# Nanobody substitutions against a Bacteroidota PIN domain protein

A lone aspartate lay among the leucines, isoleucines and small polar residues of a mostly helical site on the target, a PIN domain-containing protein from Bacteroidota. The binder was a 113-residue nanobody, numbered here sequentially and not by an antibody scheme.

Target sequence: MAFKVFCDANFLLDLTLKRAAFSDVSIVMQAAINRDIEACTTPAILHIASYFLAKAHNSATAKAIIRALLNDVTIIDCSHATAVVAVNSAITDVEDALQYYSALAHNVDYFISGDAGLKKVALPQLPVLTAKALLPLLP

Starting nanobody: QVQLVESGGGLVQPGRSLRLSCAASGYTIRYSYLAWYRQAPGKQRELVASIFFFGITDYADSVKGRFTISRDNGKNTVYLQMNSLKPEDTAVYYCNVQVHGYWGQGTQVTVSS

Predicted starting complex, target first:
């Protein structure tokens, strides 16, 4: 059974702007293209990513990049109930809380992030891993 | 299994053109950093042209204005259009996917009278 991963804004930007983790995130994305794993994110993450992509290039290019990503990355939502749980959690950063609990509510298996603070408070059923740490777990 | 297969090389006279192709199989190039390298006899392999995710390109000074790298994600193929060829362009040309270290077997380009 293919496991499901959550891609945060840094994951997407490392991939699309060829940042320091590009090689690791590219391998993860190849697994998603091959359907060996399922990759997902939220509209809030796409919004953040599109802002930085438009800043690096222009709005038309950012839109084209997002269109390409949506071939391989699905969108999950954040319900009101999920948002209430998130803001009452141990995760101090509201953005991190909303993304983490949205991923949890959609049965995501791994949350891909380099945020040590988030990793420290992560629940056992949704571990937080860097893209590099995820590589040995790929099918 | 990942394979990169170059084609389009040959013997041509100076001033003529060639178009090299590199077809990828077992690997989808959509999010890749792709490059053409060349190696002349007795010389080190050198970067000729690179193309990133969106068609952002870079070229060696020696080929600027004469060579054009492009990609067709639908055909999973990268191209090198080589115009105004010079004897100095004689080399084996290699296709490369840098993030994964995949290389083609090379295609010979010979430019001579």
């Amino acid at each position: 059974m293919a496991f499901k991963v959550f891609c945060d804004a840094n994951f997407l930007l490392d991939l699309t702007l060829k940042r320091a983790a590009f090689s690791d995130v590219s391998i993860v994305m190849q697994a998603a293209i091959n359907r060996d794993i399922e990759a997902c994110t939220t509209p809030a993450i796409l919004h953040i990513a599109s802002y930085f992509l438009a800043k690096a290039h222009n709005s038309a290019t950012a839109k084209a990049i997002i269109r390409a990503l949506l071939n391989d990355v699905t969108i999950i939502d954040c319900s009101h109930a999920t948002a209430v749980v998130a803001v009452n959690s141990a995760i101090t950063d509201v953005e991190d809380a909303l993304q983490y609990y949205s991923a949890l509510a959609h049965n995501v298996d791994y949350f891909i992030s380099g945020d040590a603070g988030l990793k420290k408070v992560a629940l056992p059923q949704l571990p937080v891993l860097t893209a590099k740490a995820l590589l040995p777990l790929l099918p | 299994q990942v394979q990169l297969v170059e084609s389009g090389g040959g013997l041509v006279q100076p001033g003529r053109s060639l178009r090299l192709s590199c077809a990828a199989s077992g690997y989808t190039i959509r999010y890749s950093y792709l490059a053409w390298y060349r190696q002349a006899p007795g010389k080190q392999r050198e970067l000729v042209a690179s193309i990133f995710f969106f068609g952002i390109t870079d070229y060696a000074d020696s080929v600027k204005g004469r060579f054009t790298i492009s990609r067709d994600n639908g055909k999973n193929t990268v191209y090198l259009q080589m115009n105004s060829l010079k004897p100095e362009d004689t080399a084996v040309y290699y296709c490369n996917v840098q993030v994964h270290g995949y290389w083609g077997q090379g295609t010979q380009v010979t430019v001579s009278s």

All structures and effects on binding were computed, so they are plausible estimates at best and not measurements. Each mutant was made from, and compared with, the best design so far, called the parent. Substitutions always refer to the nanobody.

## T28L and Y33R

In CDR1, T28 rested against target I33, and Y33 against target K18 and F22. Substituting both gave what was expected to be a much weaker binder. No reliable pose emerged. Arginine may have been repelled by K18, but its effect could not be separated from that of the leucine.

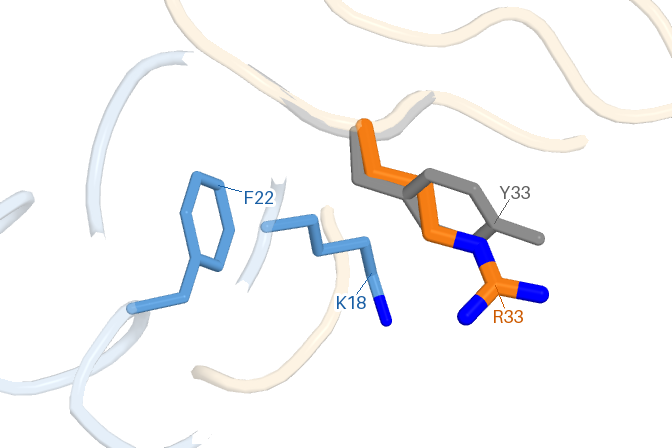
Y33R overlaid on the parent's pose near K18 and F22, with the old side chain gray, the new one orange and target residues blue. Throughout, dashed lines are the polar contacts of just the one model drawn; only those that persist from model to model count as bonds in the text.

## Y33F

This substitution removed only the hydroxyl from the ring that met target K18 and F22. Predicted binding was about the same, and the parent was retained. Phenylalanine kept both contacts, suggesting that the hydroxyl contributed little.

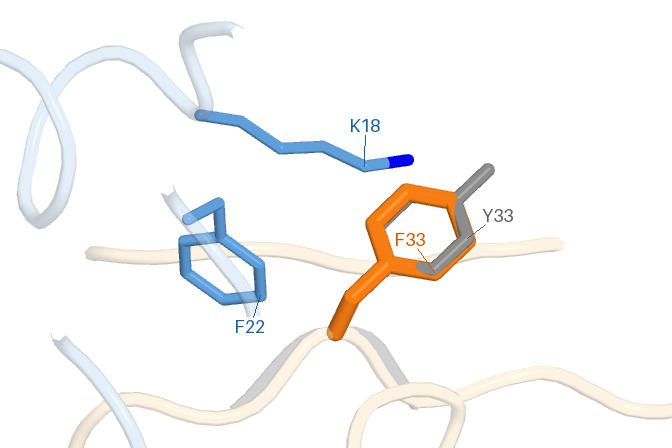
Y33F beside target K18 and F22.

## Y31I

Y31 of CDR1 lay against target L15, M29, I33, L69 and D72, and hydrogen-bonded to D72 and the backbone of A68. The isoleucine mutant was expected to be a far weaker binder. It could not be placed reliably, probably because a short aliphatic side chain could neither fill this pocket nor supply its hydrogen bonds.

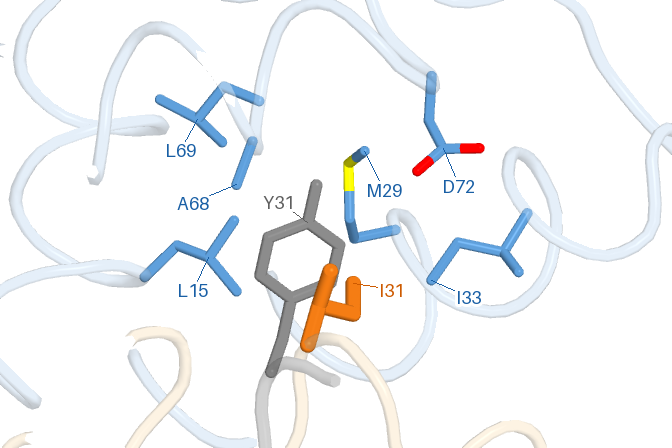
Y31I with target L15, M29, I33, A68, L69 and D72.

## Y27R and F52N

Y27 of CDR1 touched target Q30, while F52 of CDR2 covered target T16, L17, K18 and F22. A much weaker binder was expected from this pair. The pose became uncertain, and the loss of two aromatic rings at once left the cause unresolved.

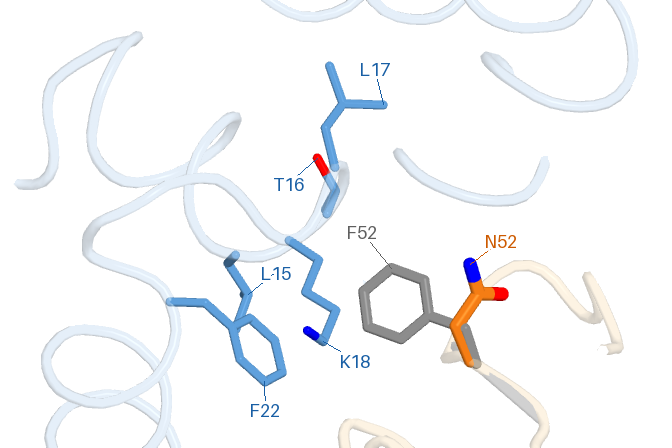
F52N overlaid on the parent's pose near target L15, T16, L17, K18 and F22.

## F54L

F54 of CDR2 sat on target A64 and I65. With leucine there, the mutant was expected to be a comparable binder, and the parent stayed. L54 kept both contacts and neighboring F53 also reached target A68, so this nonpolar patch apparently did not require a ring at position 54.

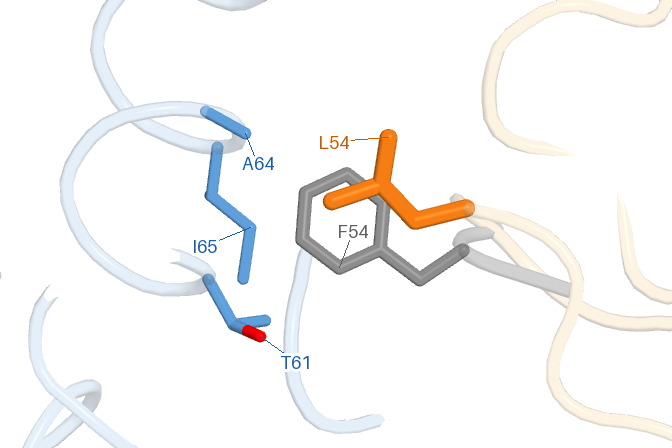
F54L beside target T61, A64 and I65.

## R30S

R30 of CDR1 formed a salt bridge with target D72. Serine was expected to make the nanobody a far weaker binder. No dependable pose was found, consistent with serine lacking both the charge and the reach for that bridge.

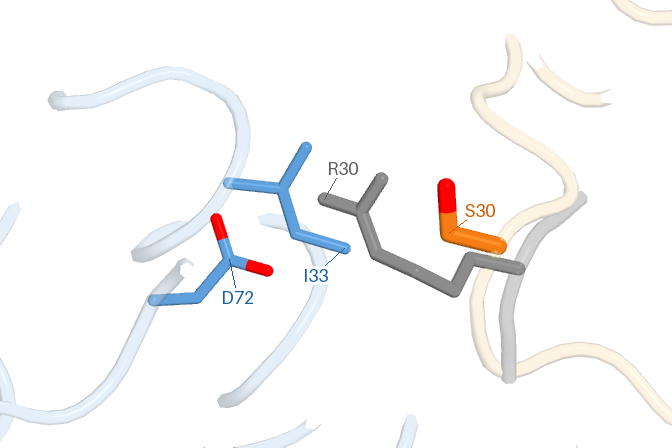
R30S near target I33 and D72.

## Y27R and F53S

Y27 contacted target Q30, and F53 of CDR2 leaned on target T16 and I65. This double mutant was expected to be a weaker binder. Its placement was uncertain. Both mutants containing Y27R had fared poorly, which cast suspicion on arginine, although serine also removed nonpolar surface next to I65.

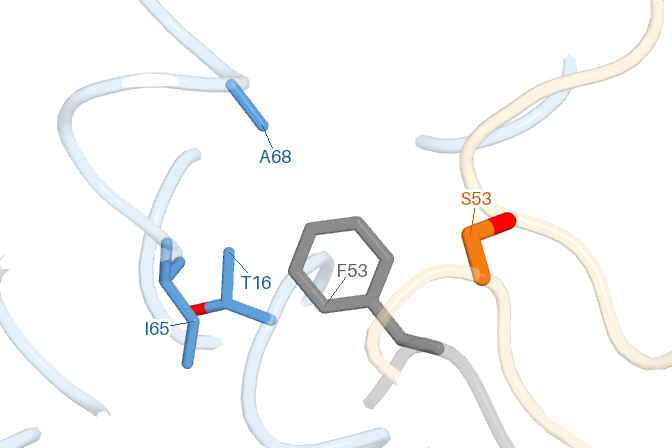
F53S near target T16, I65 and A68.

## Y33W and F54V

Y33 met target K18 and F22, and F54 met target A64 and I65. The combination was expected to be a stronger binder and became the parent. W33 touched only K18, while V54 kept both contacts. Nanobody F53 gained target A68, and F52 lost target L17. A larger ring and a smaller aliphatic group may have seated the loops better, but neither substitution could be credited alone.

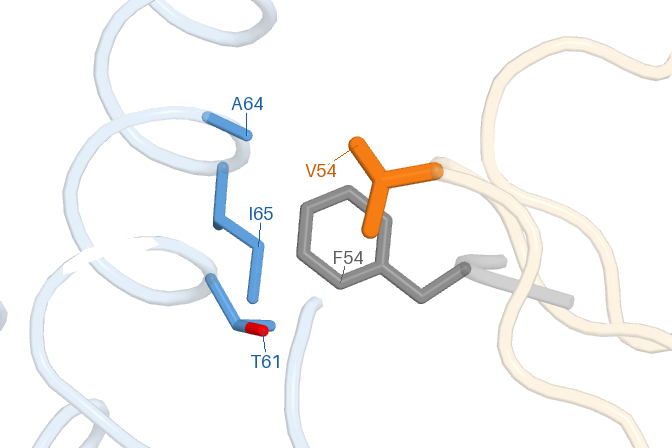
F54V beside target T61, A64 and I65.

## F52N

In the new parent, F52 lay against target T16 and F22. Asparagine alone at this position was expected to give a weaker binder. N52 made no persistent target contact, and nanobody F53 and V54 lost target A68 and A64, respectively. Nothing evident compensated for these losses.

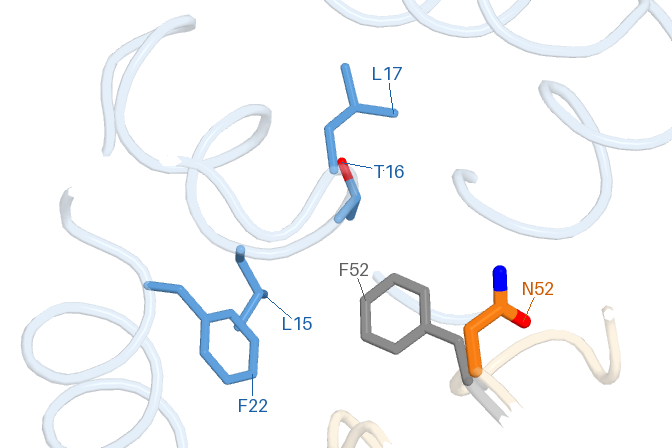
F52N near target L15, T16, L17 and F22.

## F52S

The same ring, in contact with target T16 and F22, was next replaced by serine. A stronger binder was expected, and this mutant became the parent. S52 also made no lasting target contact. The A68 and A64 contacts again disappeared, as did that between nanobody I56 and target H57, but W33 gained target F22. Serine may have left room for the tryptophan that phenylalanine and asparagine did not, although the contacts alone did not establish this.

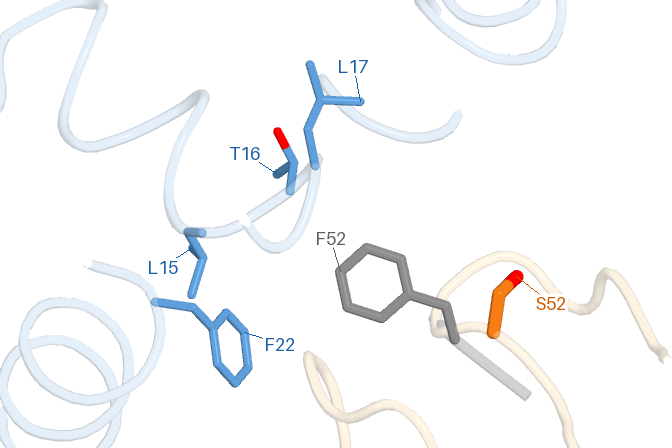
F52S near target L15, T16, L17 and F22.

## Y31L

Y31 still occupied the pocket of target L15, M29, I33 and L69, with hydrogen bonds to D72 and the A68 backbone. The leucine mutant was expected to be a much weaker binder. L31 touched only I33, A68 and D72 and formed neither bond. Although F53 regained target A68, in CDR3 V99 lost target K18 and H100 lost a hydrogen bond to target S26. Leucine seemed too short to reach the rest of the pocket.

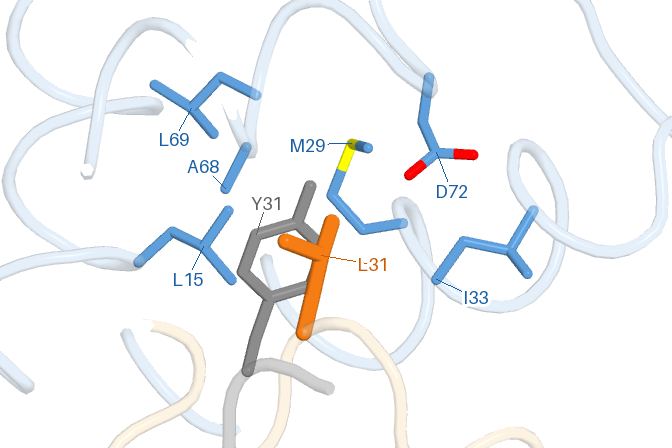
Y31L with target L15, M29, I33, A68, L69 and D72.

## R30D

R30 bridged to target D72 and, in this parent, also touched target I33. Reversing its charge produced what was expected to be a far weaker binder. The complex had no reliable pose. As with serine, the salt bridge was impossible, and aspartate probably added repulsion from D72.

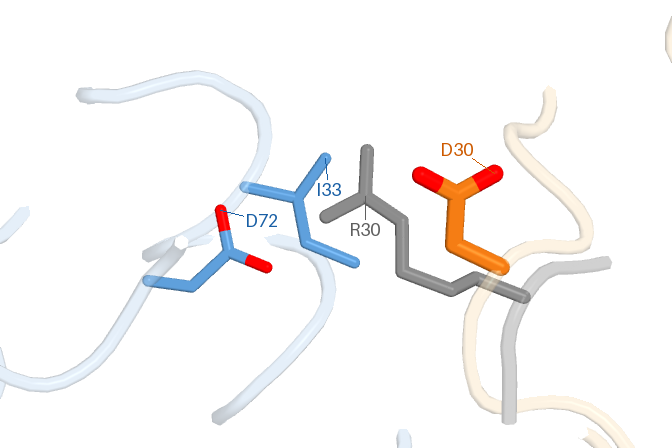
R30D near target I33 and D72.

## Y27W

Y27 touched only Q30 on the target. With tryptophan, the nanobody was expected to be a much stronger binder, and this mutant became the parent. W27 spread across target S26, I27 and Q30. Its broader ring presumably covered more of this helix face, including the nonpolar isoleucine.

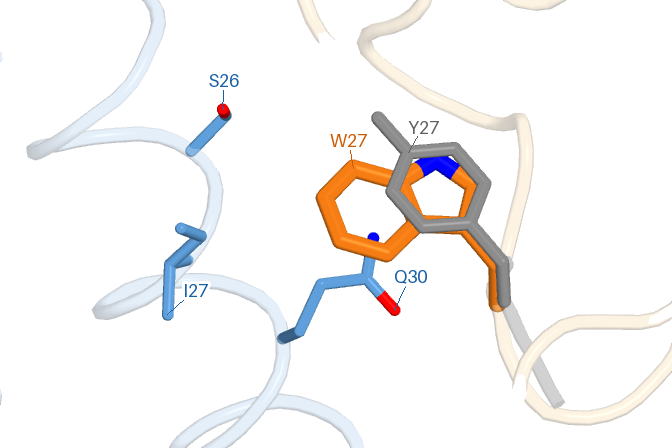
Y27W against target S26, I27 and Q30.

## Y31N and V99I

Y31 held its pocket and both hydrogen bonds, while V99 of CDR3 contacted target K18, F22 and S23. Together, these substitutions were expected to yield a far weaker binder. No trustworthy pose remained. Earlier results at position 31 implicated the asparagine, leaving the effect of V99I unknown.

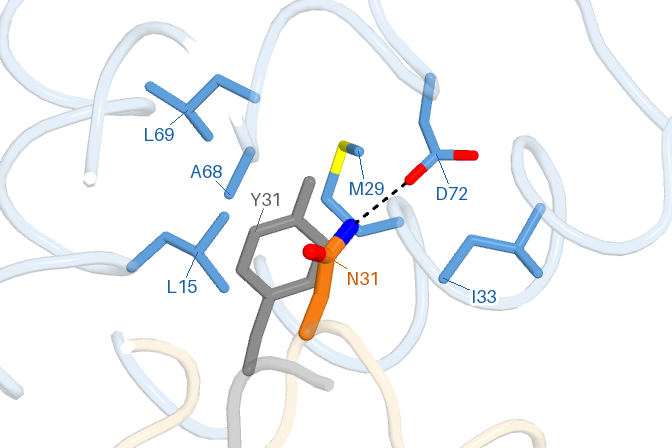
Y31N with target L15, M29, I33, A68, L69 and D72.

## W27Q

W27 covered target S26, I27 and Q30. A much weaker binder was expected when glutamine took its place. The pose was uncertain, plausibly because a flexible polar chain could not replace a broad, flat surface.

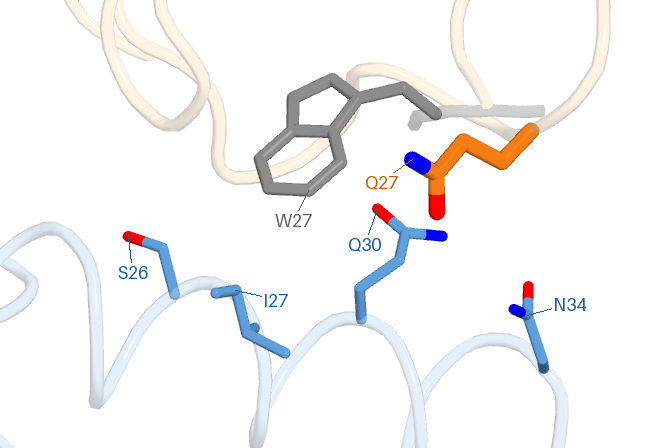
W27Q near target S26, I27, Q30 and N34.

## W27T

Threonine was also substituted for the tryptophan lying across target S26, I27 and Q30. This mutant was expected to be a far weaker binder. It had no dependable placement, and threonine was probably too small to span those residues.

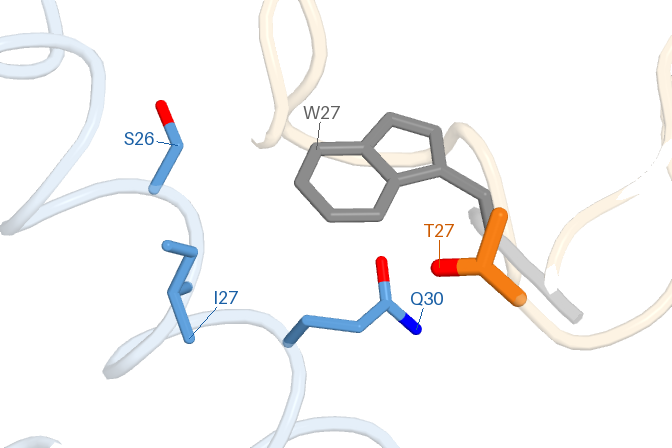
W27T near target S26, I27 and Q30.

## Y31N

Asparagine alone replaced the tyrosine that met target L15, M29, I33 and L69 and bonded to A68 and D72. The result was expected to be a much weaker binder. No reliable pose was obtained, so this substitution was damaging even without V99I. Hydrogen-bonding ability apparently did not suffice without the ring's length and nonpolar surface.

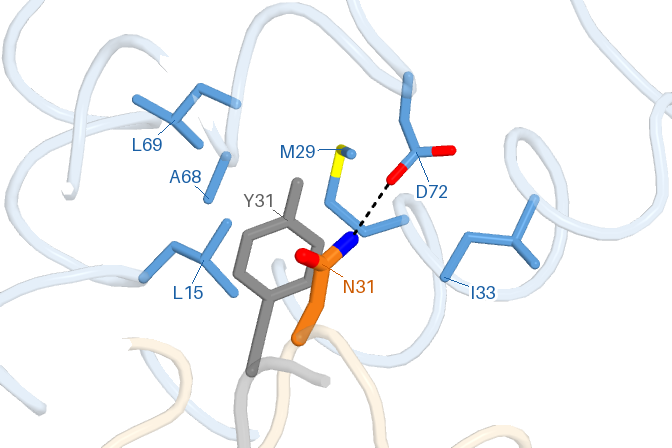
Y31N with target L15, M29, I33, A68, L69 and D72.

## Final design

The best design carried Y27W, Y33W, F52S and F54V. It was expected to be a much stronger binder than the starting nanobody, and its interface was predicted with confidence.

Final sequence: QVQLVESGGGLVQPGRSLRLSCAASGWTIRYSWLAWYRQAPGKQRELVASISFVGITDYADSVKGRFTISRDNGKNTVYLQMNSLKPEDTAVYYCNVQVHGYWGQGTQVTVSS

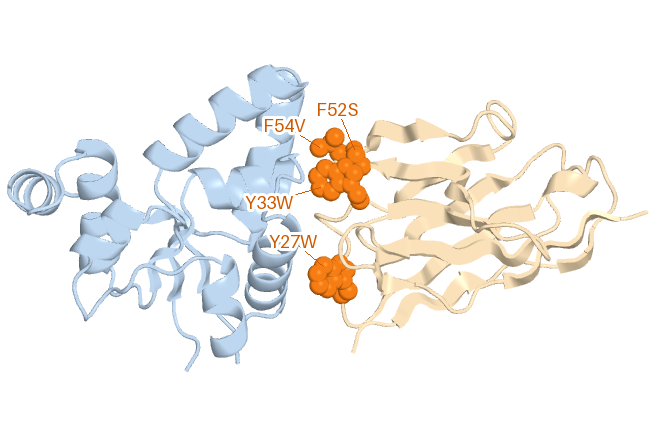
The final complex, with the target pale blue, the nanobody pale orange and the side chains that differ from the start as orange spheres.

## What the predictions favored

CDR1 carried much of the interface. The predictions favored tyrosine at 31, filling the target's L15, M29, I33 and L69 pocket while bonding to A68 and D72. They also favored arginine at 30, paired with target D72, and tryptophan at 27, across target S26, I27 and Q30. Position 33 suited an aromatic ring beside target K18 and F22.

In CDR2, aliphatic residues were accepted at 54 next to target I65, and serine was preferred at 52 alongside W33. The nanobody's T28, F53, V99 and H100 also contacted the target, but none was tested alone.

The substitutions to avoid, by prediction, were shorter aliphatic or polar residues at 31, serine or an acid at 30, nonaromatic polar residues at 27, and asparagine at 52.